An arginine projects from a loop of the ribonuclease P protein component, beside a hydrophobic surface formed by a helix and neighboring strands. This is the site addressed here by a nanobody. All the structures and outcomes that follow are computed predictions, and none has been measured.

Target sequence: MRRSLTKSERLGKLSDIKRTFASGKRFSAPGAKLVFKTNELEYSRFMVTLVRNYGNSIQRNRAKRIGKEVFRLNKHRIKPGFDIVMVFFPNEDNYLPRETQMLKLLKKAGLYSSGGTQD

Starting nanobody: QVQLVESGGGLVQPGGSLRLSCAASGSISGIIEMGWYRQAPGEQRESVASMYDVGNAAYADSVKGRFTISRDNAKNTVALQMNSLKPEDTAVYYCHALGYEDGEFVDYWGQGTQVTVSS

The two are predicted to dock like this:
């Protein structure tokens, strides 16, 4: 039995992955890579994934949970119309450092806007 | 499944040049990106340059304008031309390939080659 993302959200097809990397923009930081491209939807789609050698199952599950939670809590500030892939490499897996890292990458990409807060 | 064979490191004076080369063999159809990382003592491994197939290169800000990544599709080789080298470029340089296999991202690494820029 496969633990599933939805069929359309599995980057299970090599051609879909190749297209994202071939035509998308990318930014890297220690422990993470952000790859993204415009889509033709009125909303953004998110994927958090890890490299195979990330760590044991506890570390992997924790890292995925943190990354998904950061997207969930911030999706109202993320521009719609993009496919967004966050690839995690081994690093310290605490919520606040990962949140800071992810938001910094999203800001660099021009995908993140501060809503409701001003200088 | 994927073997990376790299060469070209060495000792060079500041302002000098080196060319690194890396060839991929084995089950290479799953590779979506090839490139170079580097790691100085006591630091995290960082992305230097990467390329998906011909024409889509990305560079770390610290090396833009000085380093050029290129590839030879017929030989499945990626190279890094490093010009205007600085002492800060001293590190072990690793060839890296990112693949997508069986629903997961997979890292492949060369054994690394030392680049030393002595002042």
């Amino acid at each position: 039995m496969r633990r599933s993302l939805t069929k359309s959200e599995r980057l299970g097809k090599l051609s879909d992955i190749k297209r994202t990397f071939a035509s998308g923009k990318r930014f890297s930081a220690p422990g993470a890579k952000l790859v993204f491209k415009t889509n033709e939807l009125e909303y953004s789609r998110f994927m958090v994934t890890l490299v195979r050698n990330y760590g044991n199952s506890i570390q992997r599950n924790r890292a995925k949970r943190i990354g998904k939670e950061v997207f969930r809590l911030n999706k109202h500030r993320i521009k719609p119309g993009f496919d967004i892939v966050m690839v995690f490499f081994p690093n310290e897996d605490n919520y606040l450092p990962r949140e800071t890292q992810m938001l910094k990458l999203l800001k660099k990409a021009g995908l993140y806007s501060s809503g409701g807060t001003q200088d | 499944q994927v073997q990376l064979v790299e060469s070209g490191g060495g000792l060079v004076q500041p302002g000098g040049s080196l060319r690194l080369s890396c060839a991929a063999s084995g089950s290479i159809s799953g590779i979506i990106e090839m490139g170079w990382y580097r790691q100085a003592p006591g630091e995290q491994r960082e992305s230097v340059a990467s390329m998906y197939d011909v024409g889509n290169a990305a560079y770390a800000d610290s090396v833009k304008g000085r380093f050029t990544i290129s590839r030879d599709n017929a030989k499945n080789t990626v190279a890094l031309q490093m010009n205007s080298l600085k002492p800060e470029d001293t590190a072990v340089y690793y060839c890296h390939a990112l693949g997508y296999e069986d629903g997961e991202f997979v890292d492949y690494w060369g054994q690394g080659t030392q680049v030393t820029v002595s002042s």

Residues are numbered sequentially along each chain, not by an antibody scheme. The arginine is target R52, which initially forms salt bridges with E101 and E104 in the binder's CDR3. Binder F105 pairs with its backbone and rests against target I17, F21, T49, V51 and V87, while E33 in CDR1 forms salt bridges with target R26 and K33. Each mutant is compared with the parent, the best design so far, and its substitutions are kept only if it ranks better.

I31L/F105M ranks better than the starting design and becomes the parent. Methionine keeps the backbone hydrogen bond to target R52, giving up I17 and V87 but reaching L50, and binder H96 gains contact with target F89. Position 31 in CDR1 makes no lasting contact in either form, so a better fit at 105 is plausible, though unproven.

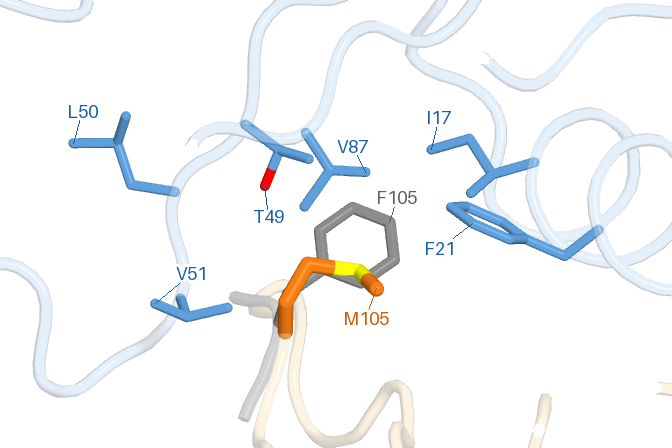
F105M near target F21, T49, L50 and V51, with the old side chain gray, the new one orange and target residues blue. Here and below, any dashes link polar atoms that lie close in one sampled model; the text counts only contacts that most of the models share.

E33N/M105L ranks worse. Neutral asparagine loses the salt bridges to target R26 and K33, and the nanobody shifts, making new polar contacts with target K18. Leucine still finds target F21, T49 and V87, which suggests that the lost charge is the greater problem.

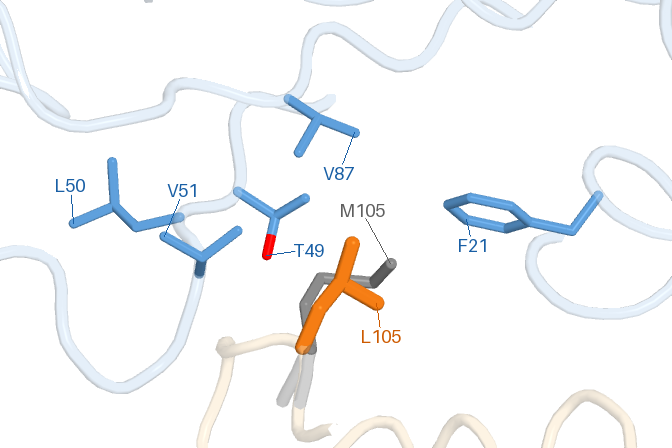
M105L among target F21, T49, L50, V51 and V87.

H96E/E104D ranks far worse. In the parent's CDR3, H96 lies against target F89 and E104 pairs with target R52. The mutant cannot be placed reliably on the target. A charge beside the aromatic ring or a shorter reach toward the arginine could each be responsible.

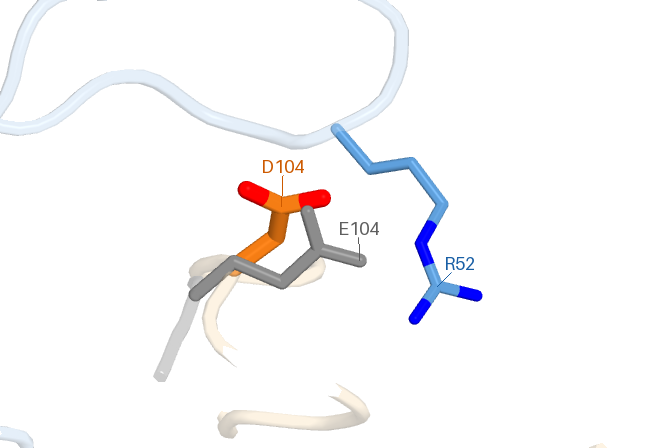
E104D beside target R52.

M105L/V106D ranks far better and is the new parent. Where valine only leaned on target R52, aspartate adds a salt bridge. Leucine fits against target L50, V51 and V87 and preserves the backbone pairing with R52. Elsewhere, binder Y100 gains target F21, and the backbone of binder I32 bonds to target R26. Charge pairing beside a compact hydrophobic residue probably suits this site, although the gain cannot be divided between the substitutions.

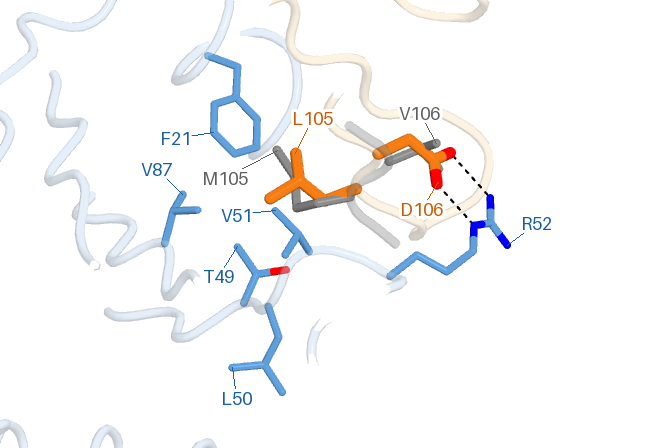
M105L/V106D with target L50, V51, R52 and V87.

With L98Y/E104P, the design ranks far worse, and no dependable complex is predicted. In the parent, L98 of CDR3 touches target K33, where tyrosine may be too bulky. Proline removes the charge that E104 offers target R52 and may also distort the loop just before its backbone pairing.

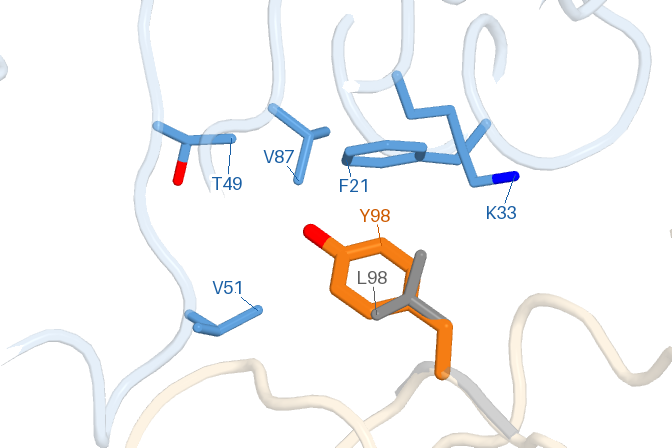
L98Y laid onto the parent's pose, near target F21, K33, T49, V51 and V87.

Y100V/D106Y also ranks far worse. Binder Y100 spans target L14, I17, F21 and M47, whereas the smaller valine reaches only L14. Tyrosine at 106 stays against target R52 but cannot form a salt bridge. The mutant thus sheds both hydrophobic coverage and charge pairing, and either loss may matter.

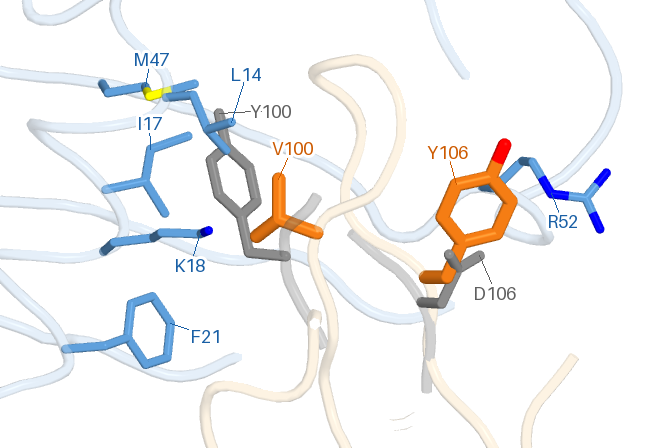
Y100V/D106Y with target L14, I17, F21, M47 and R52.

L105N/D106E ranks far worse, with a placement too uncertain to read contacts from. Asparagine is about the size of leucine, but its polar amide is probably a poor partner for target L50, V51 and V87. Glutamate retains the charge at 106, though its extra length may misalign it with target R52.

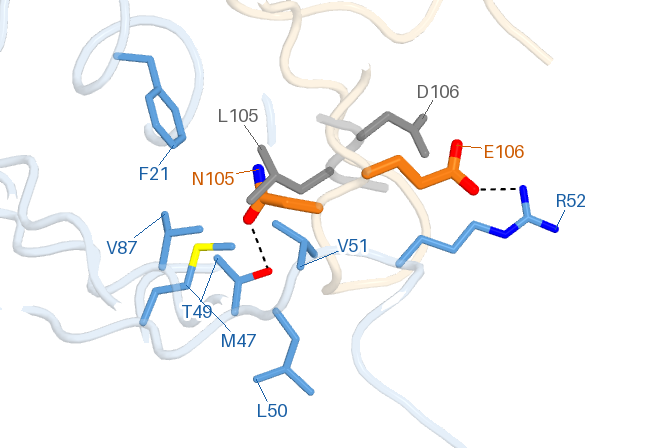
L105N/D106E with target L50, V51, R52 and V87.

The N56F/L105F mutant ranks far worse. Position 56 in CDR2, previously free, now touches target S23. The ring at 105 gains target F21 and T49 but leaves L50, while binder I32 and Y52 both lose their contacts with target R26. Added aromatic packing may therefore come at the cost of interactions across the interface.

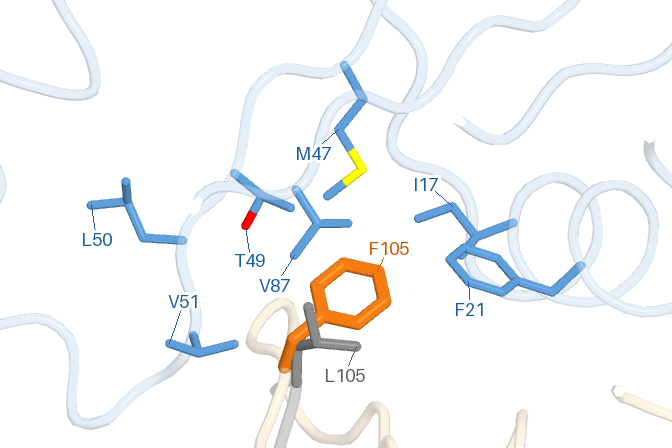
L105F among target F21, T49, L50, V51 and V87.

Y52F/G103T ranks far worse as well. In CDR2, Y52 lies along target S23, G24 and R26, but phenylalanine, lacking the hydroxyl, retains only R26. In CDR3, threonine merely grazes target T49, much as glycine grazed L14. The bond from binder I32 to target R26 also disappears, so the mutant seems to lose contact with little in return.

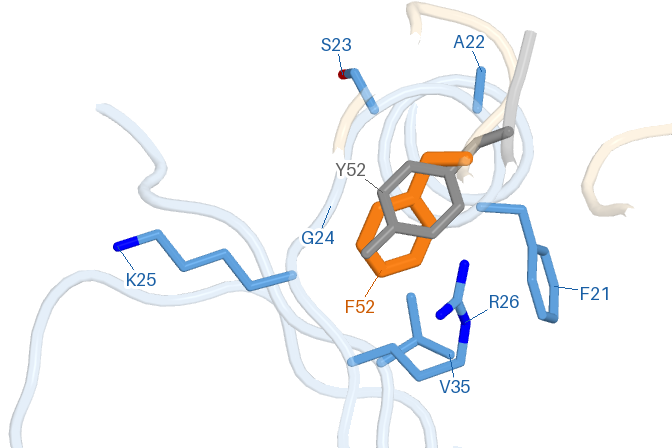
Y52F beside target S23, G24 and R26.

D53F/N56T, a pair of CDR2 substitutions, ranks worse. Aspartate only brushes target A22, and phenylalanine does little more at A22 and S23. Neither residue at 56 holds a steady contact. The contacts do not explain this result.

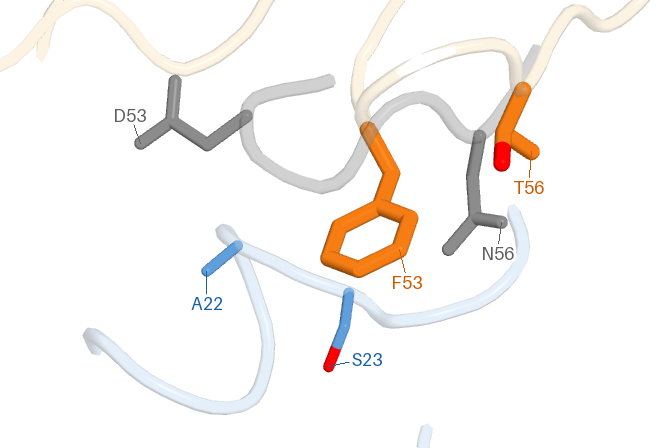
D53F/N56T near target A22 and S23.

D53L/V54I likewise ranks worse. These formerly peripheral CDR2 positions now engage the target, leucine at A22 and isoleucine at A22 and S23. Meanwhile, binder E104 loses its salt bridge to target R52, which may outweigh the new packing.

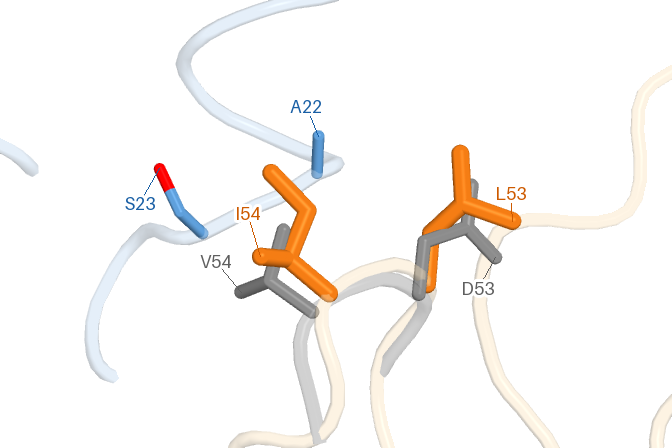
D53L/V54I beside target A22 and S23.

L105M/D107E ranks worse than the parent. Methionine trades target L50 for F21, and glutamate at 107 in CDR3 touches target V51 and F89 just as aspartate did. Binder N56 gains hydrogen bonds to the target backbone at F21 and A22, but binder I32 loses its bond to R26. Even conservative substitutions can apparently rearrange distant contacts.

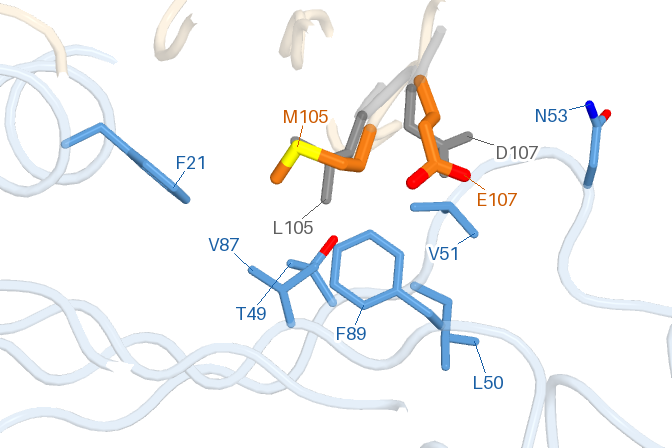
L105M/D107E with target F21, L50, V51, V87 and F89.

E104L/D106A ranks far worse and leaves the nanobody without a well-defined position on the target. Both parent side chains form salt bridges with target R52, and neither replacement can. This is the most direct indication that the arginine needs acidic partners, though it does not separate their contributions.

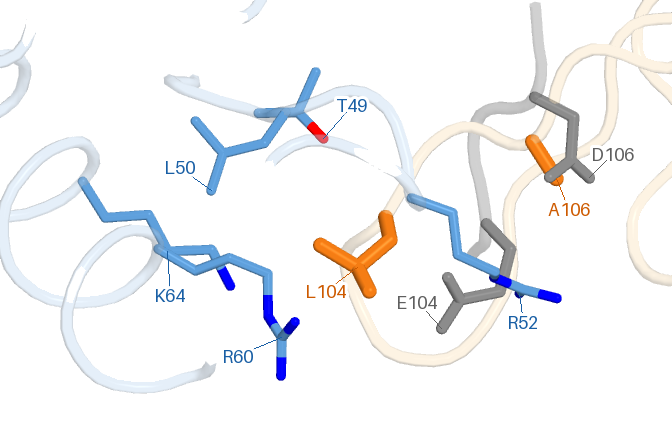
E104L/D106A with target R52, R60 and K64.

For Y52F/Y100E, the ranking is again far worse. Phenylalanine once more keeps only target R26. Glutamate at 100 finds a salt bridge with target K18 but abandons L14, I17, F21 and M47. The new charge pair appears insufficient to offset what the tyrosines supplied.

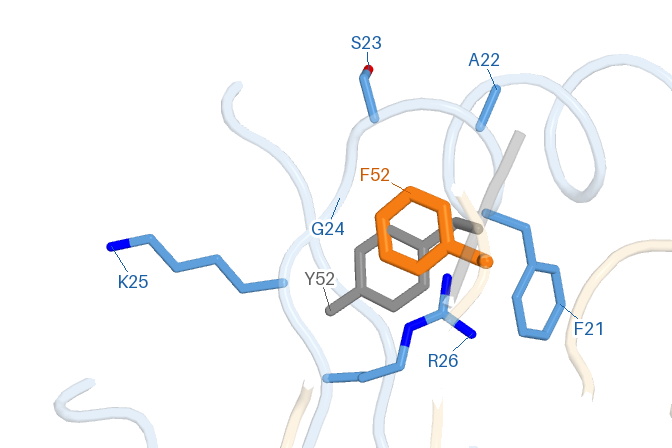
Y52F alongside target F21 through R26.

L105F/D107E ranks far worse. Phenylalanine moves toward target I17, F21 and T49 and away from L50 and V87, while position 107 keeps its partners. Binder Y100 loses target F21, perhaps through competition with the new ring. Because L105M/D107E differs only at 105 and falls less, methionine appears preferable to phenylalanine in this background.

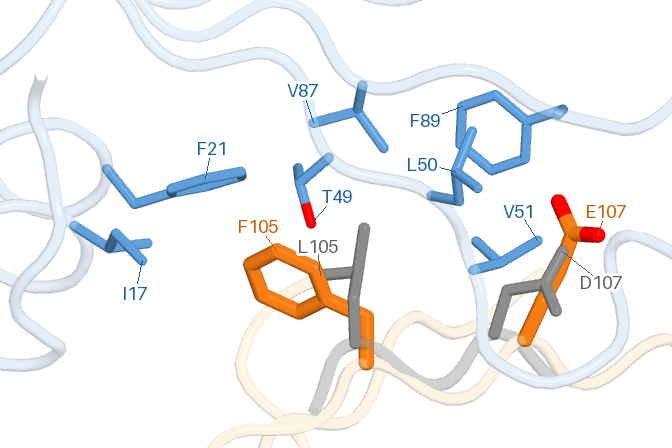
L105F/D107E with target I17, F21, T49, V51 and F89.

Y52W/D107E ranks worse. Tryptophan keeps target S23 and R26, adds K25 and hydrogen-bonds to the backbone of G24. Glutamate retains target F89 but loses V51. Since every mutant containing D107E ranks below its parent, the decline cannot be assigned to tryptophan alone.

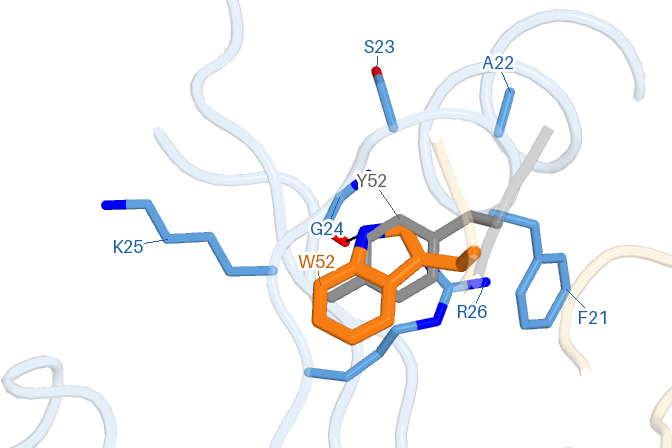
Y52W beside target S23, G24, K25 and R26.

I32V/Y52I ranks worse too. Valine in CDR1 preserves both the packing against target F21 and the backbone bond to R26. Isoleucine at 52 keeps target R26 but loses S23 and G24, making its shorter reach the likelier cause.

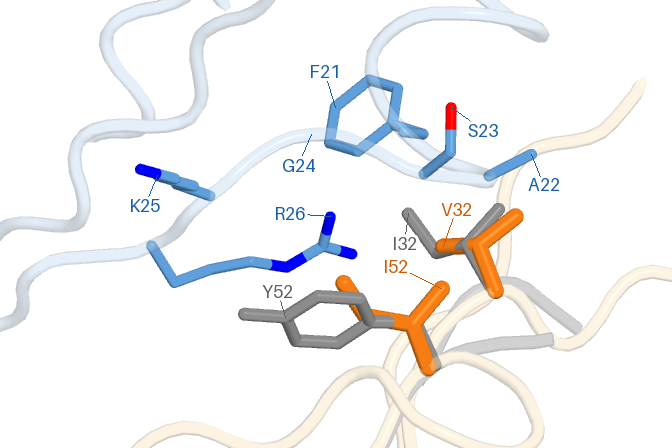
I32V/Y52I with target F21, S23, G24 and R26.

A57T/G103Y ranks better and is kept. Position 57 in CDR2 has no stable contact before or after. At 103, where glycine scarcely reached target L14, tyrosine packs against L14 and I17 and hydrogen-bonds to the backbone of G12 and L14. A ring with a polar tip suits this junction of loop and helix and probably explains the gain, although A57T is not tested separately.

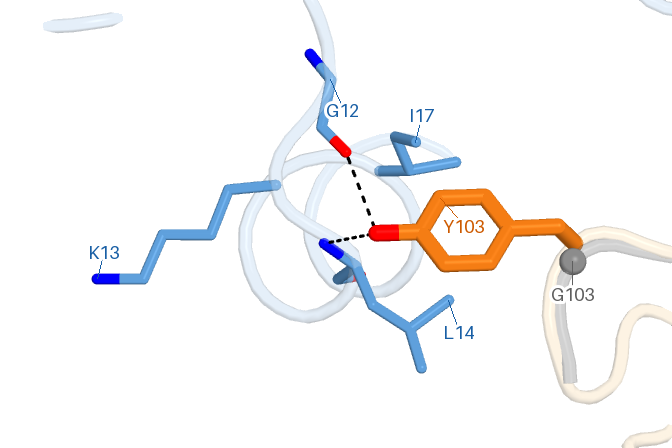
G103Y beside target G12, K13, L14 and I17.

The best design overall carries I31L/A57T/G103Y/F105L/V106D. It ranks far better than the starting nanobody, and its interface is predicted with confidence.

Final nanobody: QVQLVESGGGLVQPGGSLRLSCAASGSISGLIEMGWYRQAPGEQRESVASMYDVGNTAYADSVKGRFTISRDNAKNTVALQMNSLKPEDTAVYYCHALGYEDYELDDYWGQGTQVTVSS

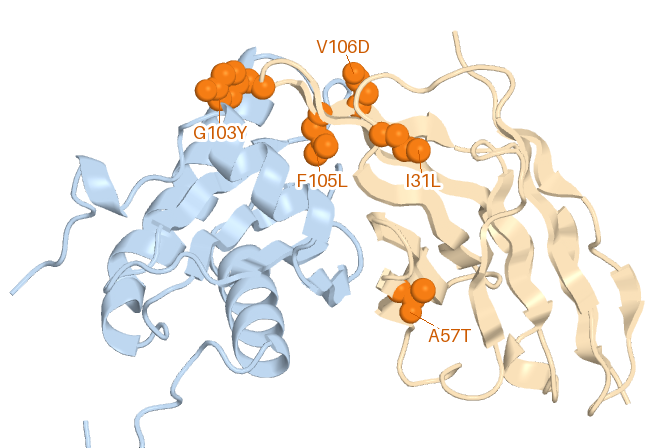
The whole final complex, with the target pale blue, the binder pale orange and side chains that differ from the start shown as orange spheres.

Against this target, the predictions favor a CDR3 that combines charge pairing with hydrophobic coverage. Acidic E104 and D106 engage target R52. Between them, a medium-sized nonpolar residue, L105, pairs with the arginine's backbone and fits against target L50, V51 and V87. Tyrosines at binder positions 100 and 103 cover the target helix around L14, I17 and F21, while binder H96, L98 and D107 gather around target F89. Outside CDR3, the favored arrangement has a nonpolar residue at binder position 32 against target F21, an acid at 33 facing target R26 and K33, and tyrosine at 52 along target S23, G24 and R26.

Because the substitutions come in pairs, these preferences remain inferences. The predictions argue against neutralizing the acids that face the target's basic residues, replacing binder Y52 or Y100 with smaller side chains, and putting an aromatic or polar residue at 105. They also show no benefit from adding hydrophobic bulk at binder positions 53, 54 and 56, even where it creates new contacts.